Target, the YcgL domain-containing protein ECA2367: MFCVIYRSVKRDQTYLYVEKKDDFSRVPEELMKSFGAPQLAMVLPLNGRKKLANADIEKVKLALQEQGFYLQVPPPVESLLTTPV

Starting binder, a nanobody: EVQLVESGGGLVQPGGSLRLSCAASGSISGISLMAWYRQAPGKGRELVAGILSDGVTFYADSVKGRFTISRDNAKNTLYLQMNSLRPEDTAVYYCAFQSTDYYTGDETDYWGQGTLVTVSS

A model of the two together, with the target as the first chain:
């Protein structure tokens, strides 16, 4: 299984994974509008264990099989402004 | 351990409405995504709707216009308003919250046990 990883120009640290290059047909329209113009970042095989920029490879495989995309999003800005602990 | 608890499922006639709720048993910081999934017997799990931390919502084509996802920021509670229900909406509905760690970027997923929705004449 392969994935194609796109970076969002509109959303910092936001990546979209799909099974085929330039095939976003299984991605919800509202999500694509929010994501903006996708920038190709990487094409890689998912066979074997490999870390994907803090993403669990098995989670990515399952999402691609079940829904046709995987969205990687950063923590919310509001959470960064609140005190942790 | 934090767990998600869904409620609001049940038996309803076609054309009817149900409202699902999902609440966390404790505190979760850094919630980046909340979503509803469903799984019909003998079928794979599918995305129904999601909401990003900034409030952007998105829906599967099969439910768009009939279902509305919403949240209560103060209570970390997720809702799914389901209108104009059809027999093909019959499934176990699961809520999922994704938390992203500030320092490592690691994603932690929280899942509910599911709530059954049956749409039958």
């Amino acid at each position: 299984m392969f994935c194609v990883i796109y970076r969002s120009v509109k959303r910092d640290q936001t990546y979209l994974y799909v099974e085929k290059k330039d095939d976003f047909s299984r991605v919800p329209e509202e999500l694509m509008k929010s994501f903006g113009a996708p920038q190709l970042a990487m094409v890689l095989p998912l066979n074997g264990r490999k870390k994907l920029a803090n993403a669990d490879i098995e989670k990515v495989k399952l999402a691609l099989q079940e829904q046709g995309f995987y969205l990687q999003v950063p923590p919310p800005v509001e959470s960064l402004l609140t005190t942790p602990v | 351990e934090v767990q998600l608890v869904e409620s609001g499922g049940g038996l309803v006639q076609p054309g009817g409405s149900l409202r699902l709720s999902c609440a966390a048993s404790g505190s979760i910081s850094g919630i980046s995504l909340m979503a509803w999934y469903r799984q019909a017997p003998g079928k794979g799990r599918e995305l129904v709707a999601g909401i990003l931390s900034d409030g952007v919502t998105f829906y599967a084509d099969s439910v768009k216009g009939r279902f509305t996802i919403s949240r209560d920021n103060a209570k970390n509670t997720l809702y799914l308003q389901m209108n104009s229900l059809r027999p093909e909406d019959t499934a176990v509905y699961y809520c999922a919250f994704q938390s992203t760690d500030y320092y490592t970027g690691d994603e932690t997923d929280y899942w509910g046990q599911g709530t059954l929705v049956t749409v039958s004449s």

The site on the target spans helices bearing E29, E30, L31, S34, K59, E66 and Q67, strand residues Y70 and L71, and loops that include R11, P28, F69 and the proline run P74 to P76. The starting binder meets it with CDR2, CDR3 and its framework. In the framework, R45 forms a salt bridge with target E66, L47 rests against Q67 and F69, and K64 pairs with E29 and E30.

Residues are numbered sequentially along each chain, not by an antibody scheme. All structures and binding outcomes here come from computation rather than measurement. Each trial is built on and compared with the baseline, the best design so far.

## Trial 1: I31P/E107F

Judged against the starting design, I31P/E107F confers greatly diminished predicted binding. In CDR3, E107 loses the carboxylate that pairs with target K59 and hydrogen-bonds to Y70. In CDR1, I31 only grazes target P76, but proline may distort the loop. The variant has no reliable pose, and either mutation could be responsible.

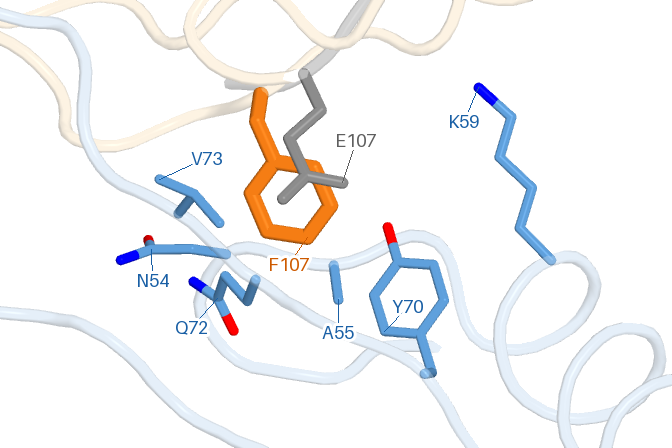
Binder E107F, with the old side chain in gray, the new in orange, and target residues including K59 and Y70 in blue. Dashes in these pictures mark polar contacts in a single prediction; the text counts only contacts that most of the models share.

## Trial 2: S32W/L52S

S32W/L52S is predicted to reduce affinity sharply. S32 in CDR1 lightly touches target V73, P74 and P76, while L52 in CDR2 borders a largely nonpolar patch including target L31, L71 and V73. The variant cannot be placed with confidence. Tryptophan may crowd the prolines, or serine may leave the patch poorly covered.

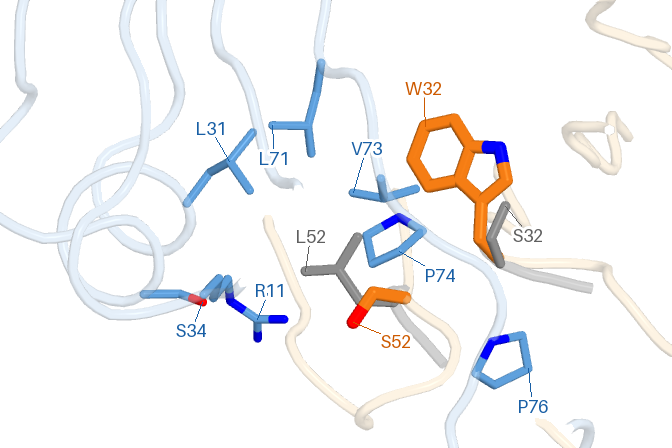
S32W/L52S laid onto the baseline pose, with target L31, L71, V73, P74 and P76.

## Trial 3: Q98L

In the modeled complex, Q98L binds about as favorably as the baseline and is not kept. This CDR3 residue loses its hydrogen bond to target K59, and the pose shifts. New contacts, including binder F58 with target E30 and binder Y102 with target N54, may offset that loss and the packing lost at target P75 and L80.

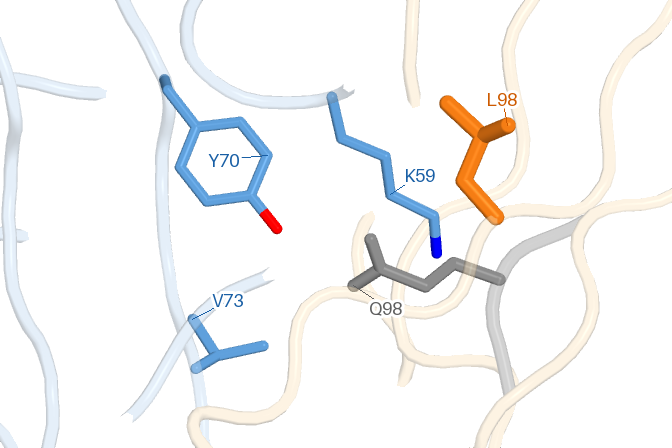
Q98L with target K59, Y70 and V73.

## Trial 4: F58L/Y102Q

For F58L/Y102Q, the computed call is far worse. The baseline sets F58 of CDR2 against target P28 and L31, and Y102 of CDR3 against target L80. With both rings gone, no dependable pose emerges. Lost aromatic packing is a plausible cause, though the two mutations cannot be separated.

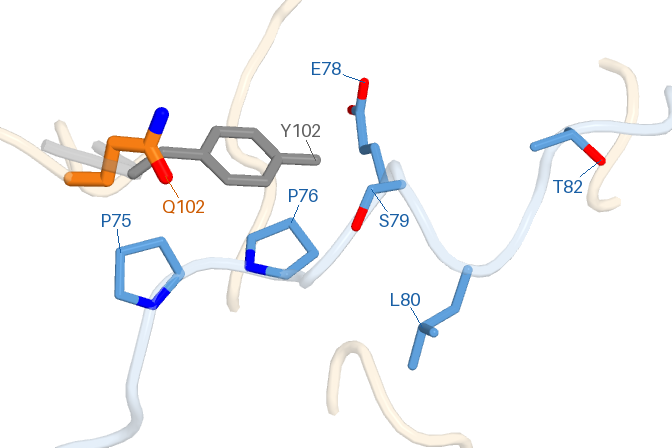
Y102Q with target P75, P76 and L80.

## Trial 5: G105F

In the G105F variant, predicted recognition of the target is essentially unchanged, so the starting design remains the baseline. G105 in CDR3 only brushes target N54, whereas phenylalanine lies against Q13, P74 and P75. The added packing brings no net gain, perhaps because accommodating the large ring has a cost.

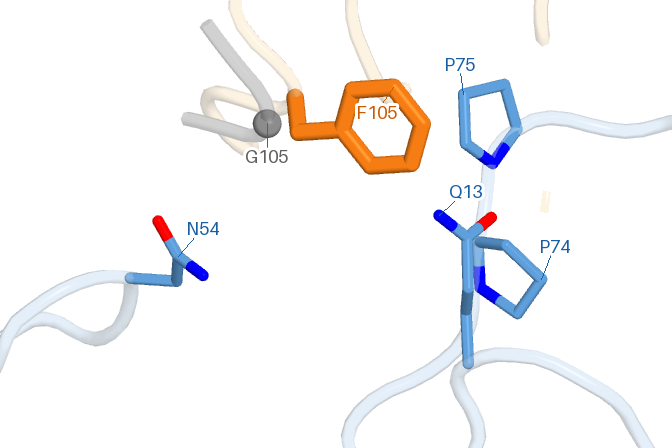
G105F with target Q13, N54, P74 and P75.

## Trial 6: S32N/T104V

When S32N/T104V is modeled, the complex is strongly destabilized and its arrangement becomes uncertain. Binder S32 makes only glancing contact with target V73, P74 and P76, as does T104 of CDR3 with target N54. These marginal contacts do not explain so large a loss.

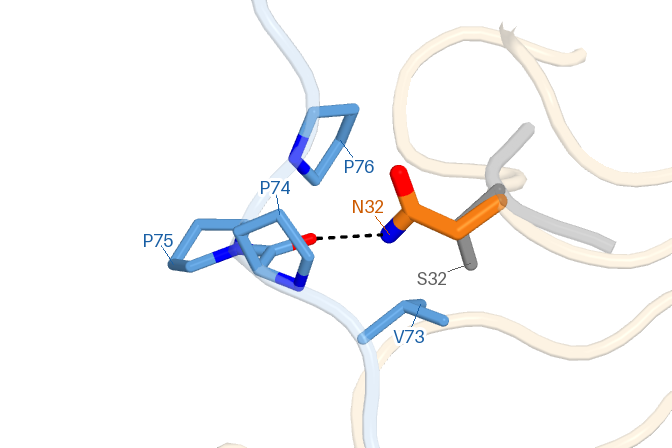
S32N with target residues V73 to P76.

## Trial 7: G105L

Relative to the baseline, G105L confers improved predicted binding and is carried forward. Where glycine scarcely reaches target N54, leucine packs against both N54 and P75. Since phenylalanine also adds contacts here without benefit, the gain probably reflects the fit of a smaller, aliphatic side chain.

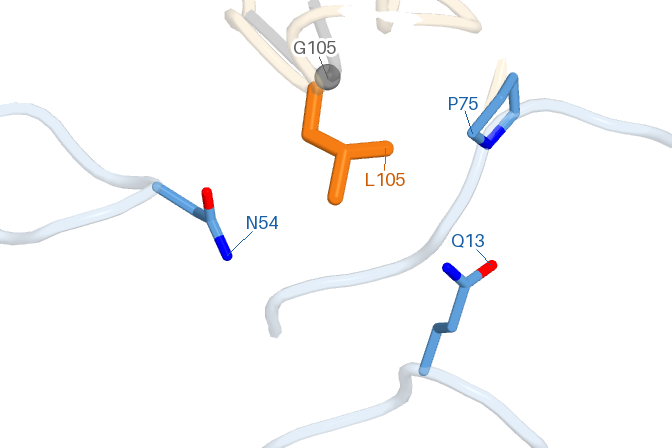
G105L with target Q13, N54 and P75.

## Trial 8: E107S

E107S is computed to be a strongly affinity-reducing change. It removes the glutamate's salt bridge to target K59 and hydrogen bond to Y70, and leaves no credible pose. Serine is polar, but probably too short to reach these residues.

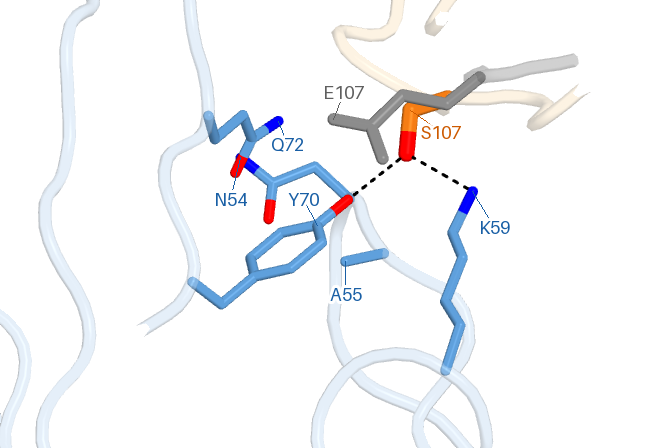
E107S with target N54, K59 and Y70.

## Trial 9: F58Y/E107R

In the modeled complex, F58Y/E107R binds more favorably than the baseline, and both mutations are kept. Binder Y58 preserves the packing against target P28 and L31. Binder R107 lies against target Y70 and makes a backbone hydrogen bond with K59, despite bringing like charges together.

Elsewhere, binder T100 gains a hydrogen bond to the backbone of target V73, while binder Q98 and L105 lose their contacts with K59 and N54, respectively. This trial cannot apportion the gain, but it suggests that reach matters more than negative charge at position 107.

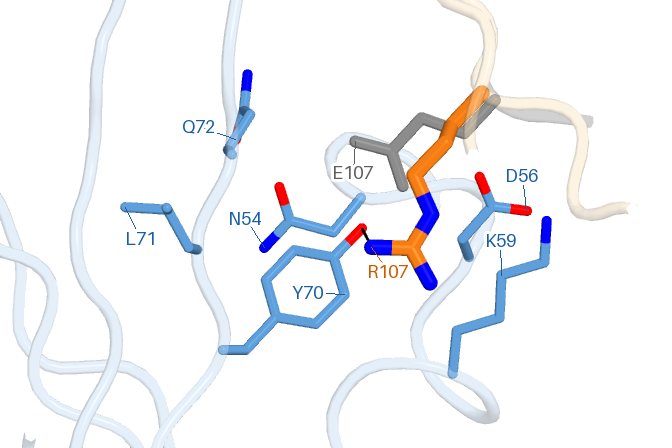
E107R with target D56, K59 and Y70.

## Trial 10: S29F

The computed call for S29F is worse. S29 in CDR1 has no persistent contact with the target. Phenylalanine reaches target P84, and binder L105 regains its packing with N54. These added contacts do not account for the decline.

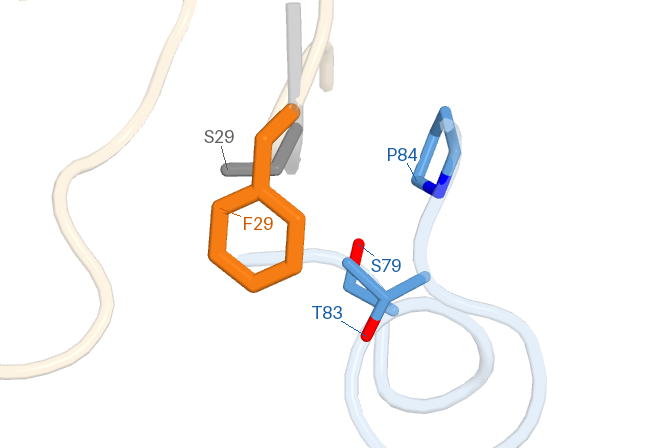
S29F with target S79, T83 and P84.

## Trial 11: S32Y/L33Y/Y58F

In the S32Y/L33Y/Y58F variant, predicted recognition is much poorer, with no well-defined pose. Binder S32 skims the target's proline run and binder L33 skims L71, so tyrosines at these CDR1 positions may be too bulky. Y58 also loses its hydroxyl beside target P28 and L31, and the individual effects are unresolved.

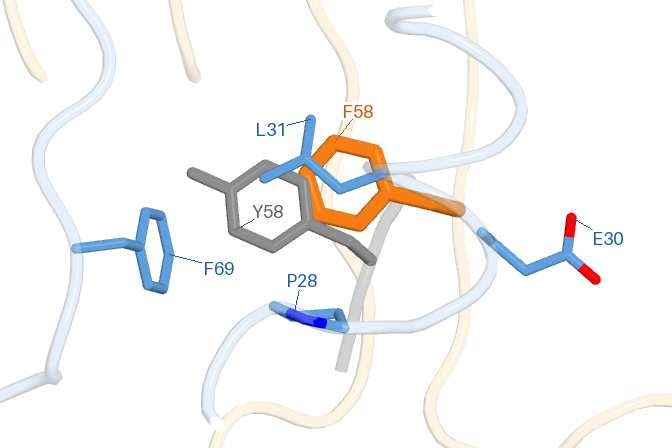
Y58F with target P28, E30, L31 and F69.

## Trial 12: L33V

When L33V is modeled, the complex is about as stable as before, and the baseline keeps leucine. A faint contact with target L71 gives way to a similarly faint one with V73. Either aliphatic side chain appears to serve at this lightly engaged position.

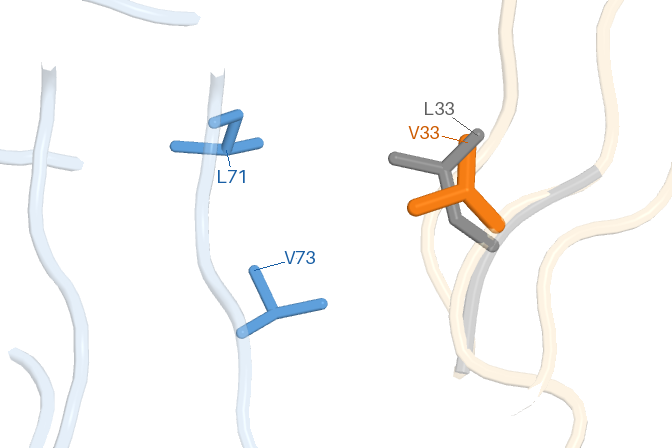
L33V with target L71 and V73.

## Trial 13: L52E

Compared with the baseline, L52E confers much weaker predicted binding, and the binder has no reliable placement. Leucine only lightly contacts target R11, L31, S34 and L71. Even with R11 nearby, burying a carboxylate beside the target's leucines is probably costly. A need for nonpolar character would also fit the result for S32W/L52S.

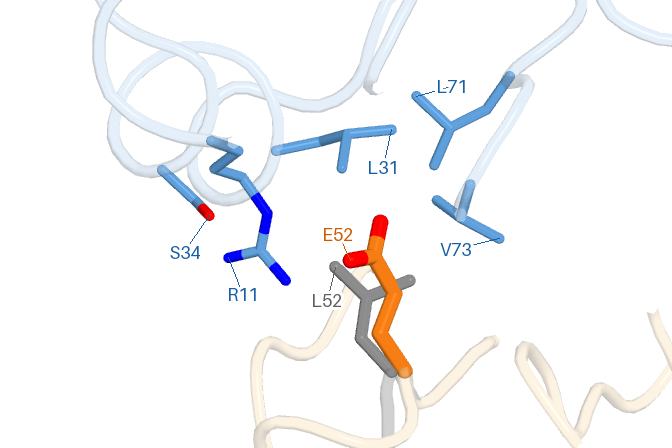
L52E laid onto the baseline pose, with target R11, L31, S34 and L71.

## Trial 14: S53T/Y58F

S53T/Y58F is predicted to lower affinity greatly. Both CDR2 positions retain their packing, T53 with target P76 and F58 with target P28 and L31. Around target Q67, binder Y37 trades a hydrogen bond for packing, while R45 and L47 gain backbone hydrogen bonds. Binder R107 no longer holds its charge close to K59. The binder may sit differently, but these changes do not clearly explain the size of the loss.

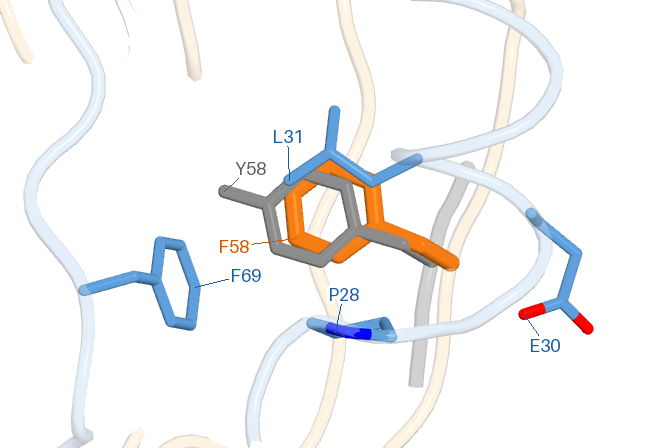
Y58F beside target P28, E30, L31 and F69.

## Trial 15: D54E/V56I

In the calculation, D54E/V56I binds far less favorably than the baseline and yields no convincing pose. In CDR2, D54 forms a salt bridge with target R11, and V56 rests against target S34. Each mutation preserves the chemistry while adding a carbon, which suggests that at least one position has little tolerance for extra size.

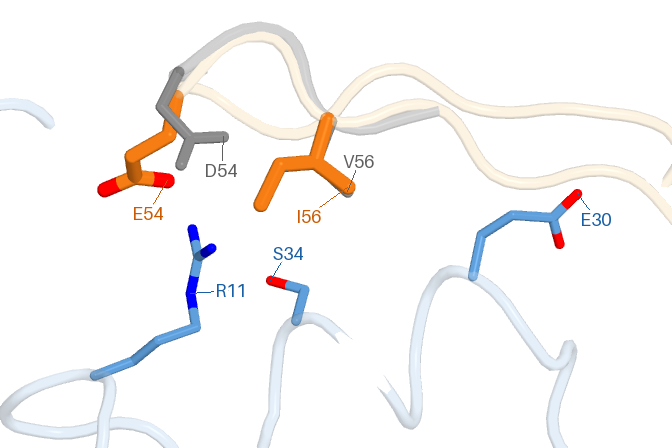
D54E/V56I laid onto the baseline pose, with target R11, E30 and S34.

## Trial 16: G30R/T57A/D101S

For G30R/T57A/D101S, the computed call is better, and all three mutations enter the baseline. Before and after, binder positions 30 (CDR1), 57 (CDR2) and 101 (CDR3) only graze target P76, E30 and P75, respectively, so the contacts offer no explanation. The more positive net charge might suit a site with several glutamates, but no single mutation can be credited.

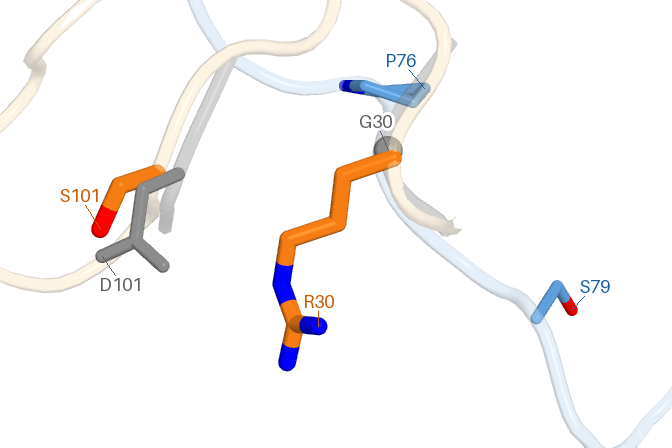
G30R and D101S with target P76 and S79.

## Trial 17: Y58F

In the Y58F variant, predicted recognition is poorer, and tyrosine stays. Either ring packs against target P28 and L31, so the difference points to the hydroxyl, although no partner for it is evident. This isolated reversion suggests that F58Y contributes to the gain in trial 9, and Y58F to the losses in trials 11 and 14.

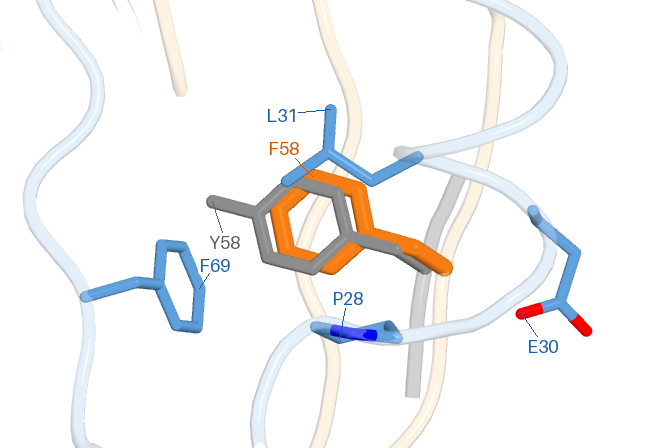
Y58F among target P28, E30, L31 and F69.

## The resulting design

The best design overall is G30R/T57A/F58Y/D101S/G105L/E107R. It is predicted to bind far better than the starting nanobody, with a confidently modeled interface.

Its sequence: EVQLVESGGGLVQPGGSLRLSCAASGSISRISLMAWYRQAPGKGRELVAGILSDGVAYYADSVKGRFTISRDNAKNTLYLQMNSLRPEDTAVYYCAFQSTSYYTLDRTDYWGQGTLVTVSS

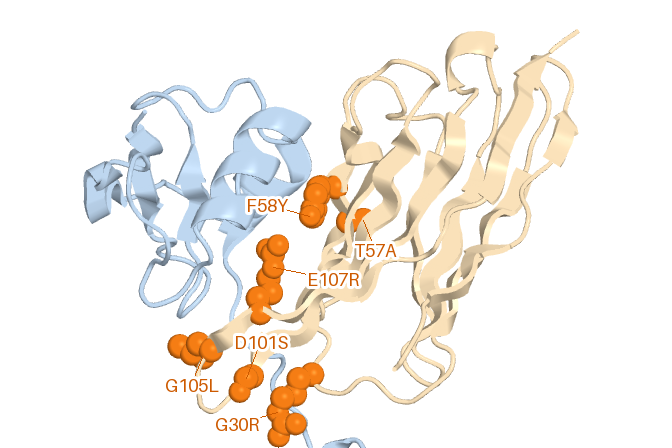
The whole final complex, with the target in pale blue, the binder in pale orange, and side chains that differ from the start as orange spheres.

## What the predictions favor

The predictions favor a binder that combines nonpolar packing with pairing of the target's exposed charges. Binder S53, T100, Y102 and L105 cover the target's P74 to P76, and Y102 also hydrogen-bonds to the P76 backbone. Salt bridges join binder D54 to R11, D109 to K59, R45 to E66, and K64 to E29 and E30. The framework adds a hydrogen bond from Y37 to target Q67, and L47 packs against Q67 and F69. Most of these roles rest on the modeled structure, without a single mutation to test them.

Among tested positions, the predictions favor tyrosine over phenylalanine at 58, against target P28 and L31, and leucine over glycine or phenylalanine at 105. Position 107 appears to need a long polar side chain that reaches target K59 and Y70, such as glutamate or, alongside Y58, arginine. Leucine suits 52, leucine or valine suits 33, and R30, A57 and S101 are supported only as a set.

The predictions disfavor serine at 107, glutamate at 52 and phenylalanine at 29. Larger side chains at 32, 53, 54 and 56, tyrosine at 33, proline at 31 and removal of the rings at 58 and 102 also warrant caution, though each is seen only in combination with other mutations.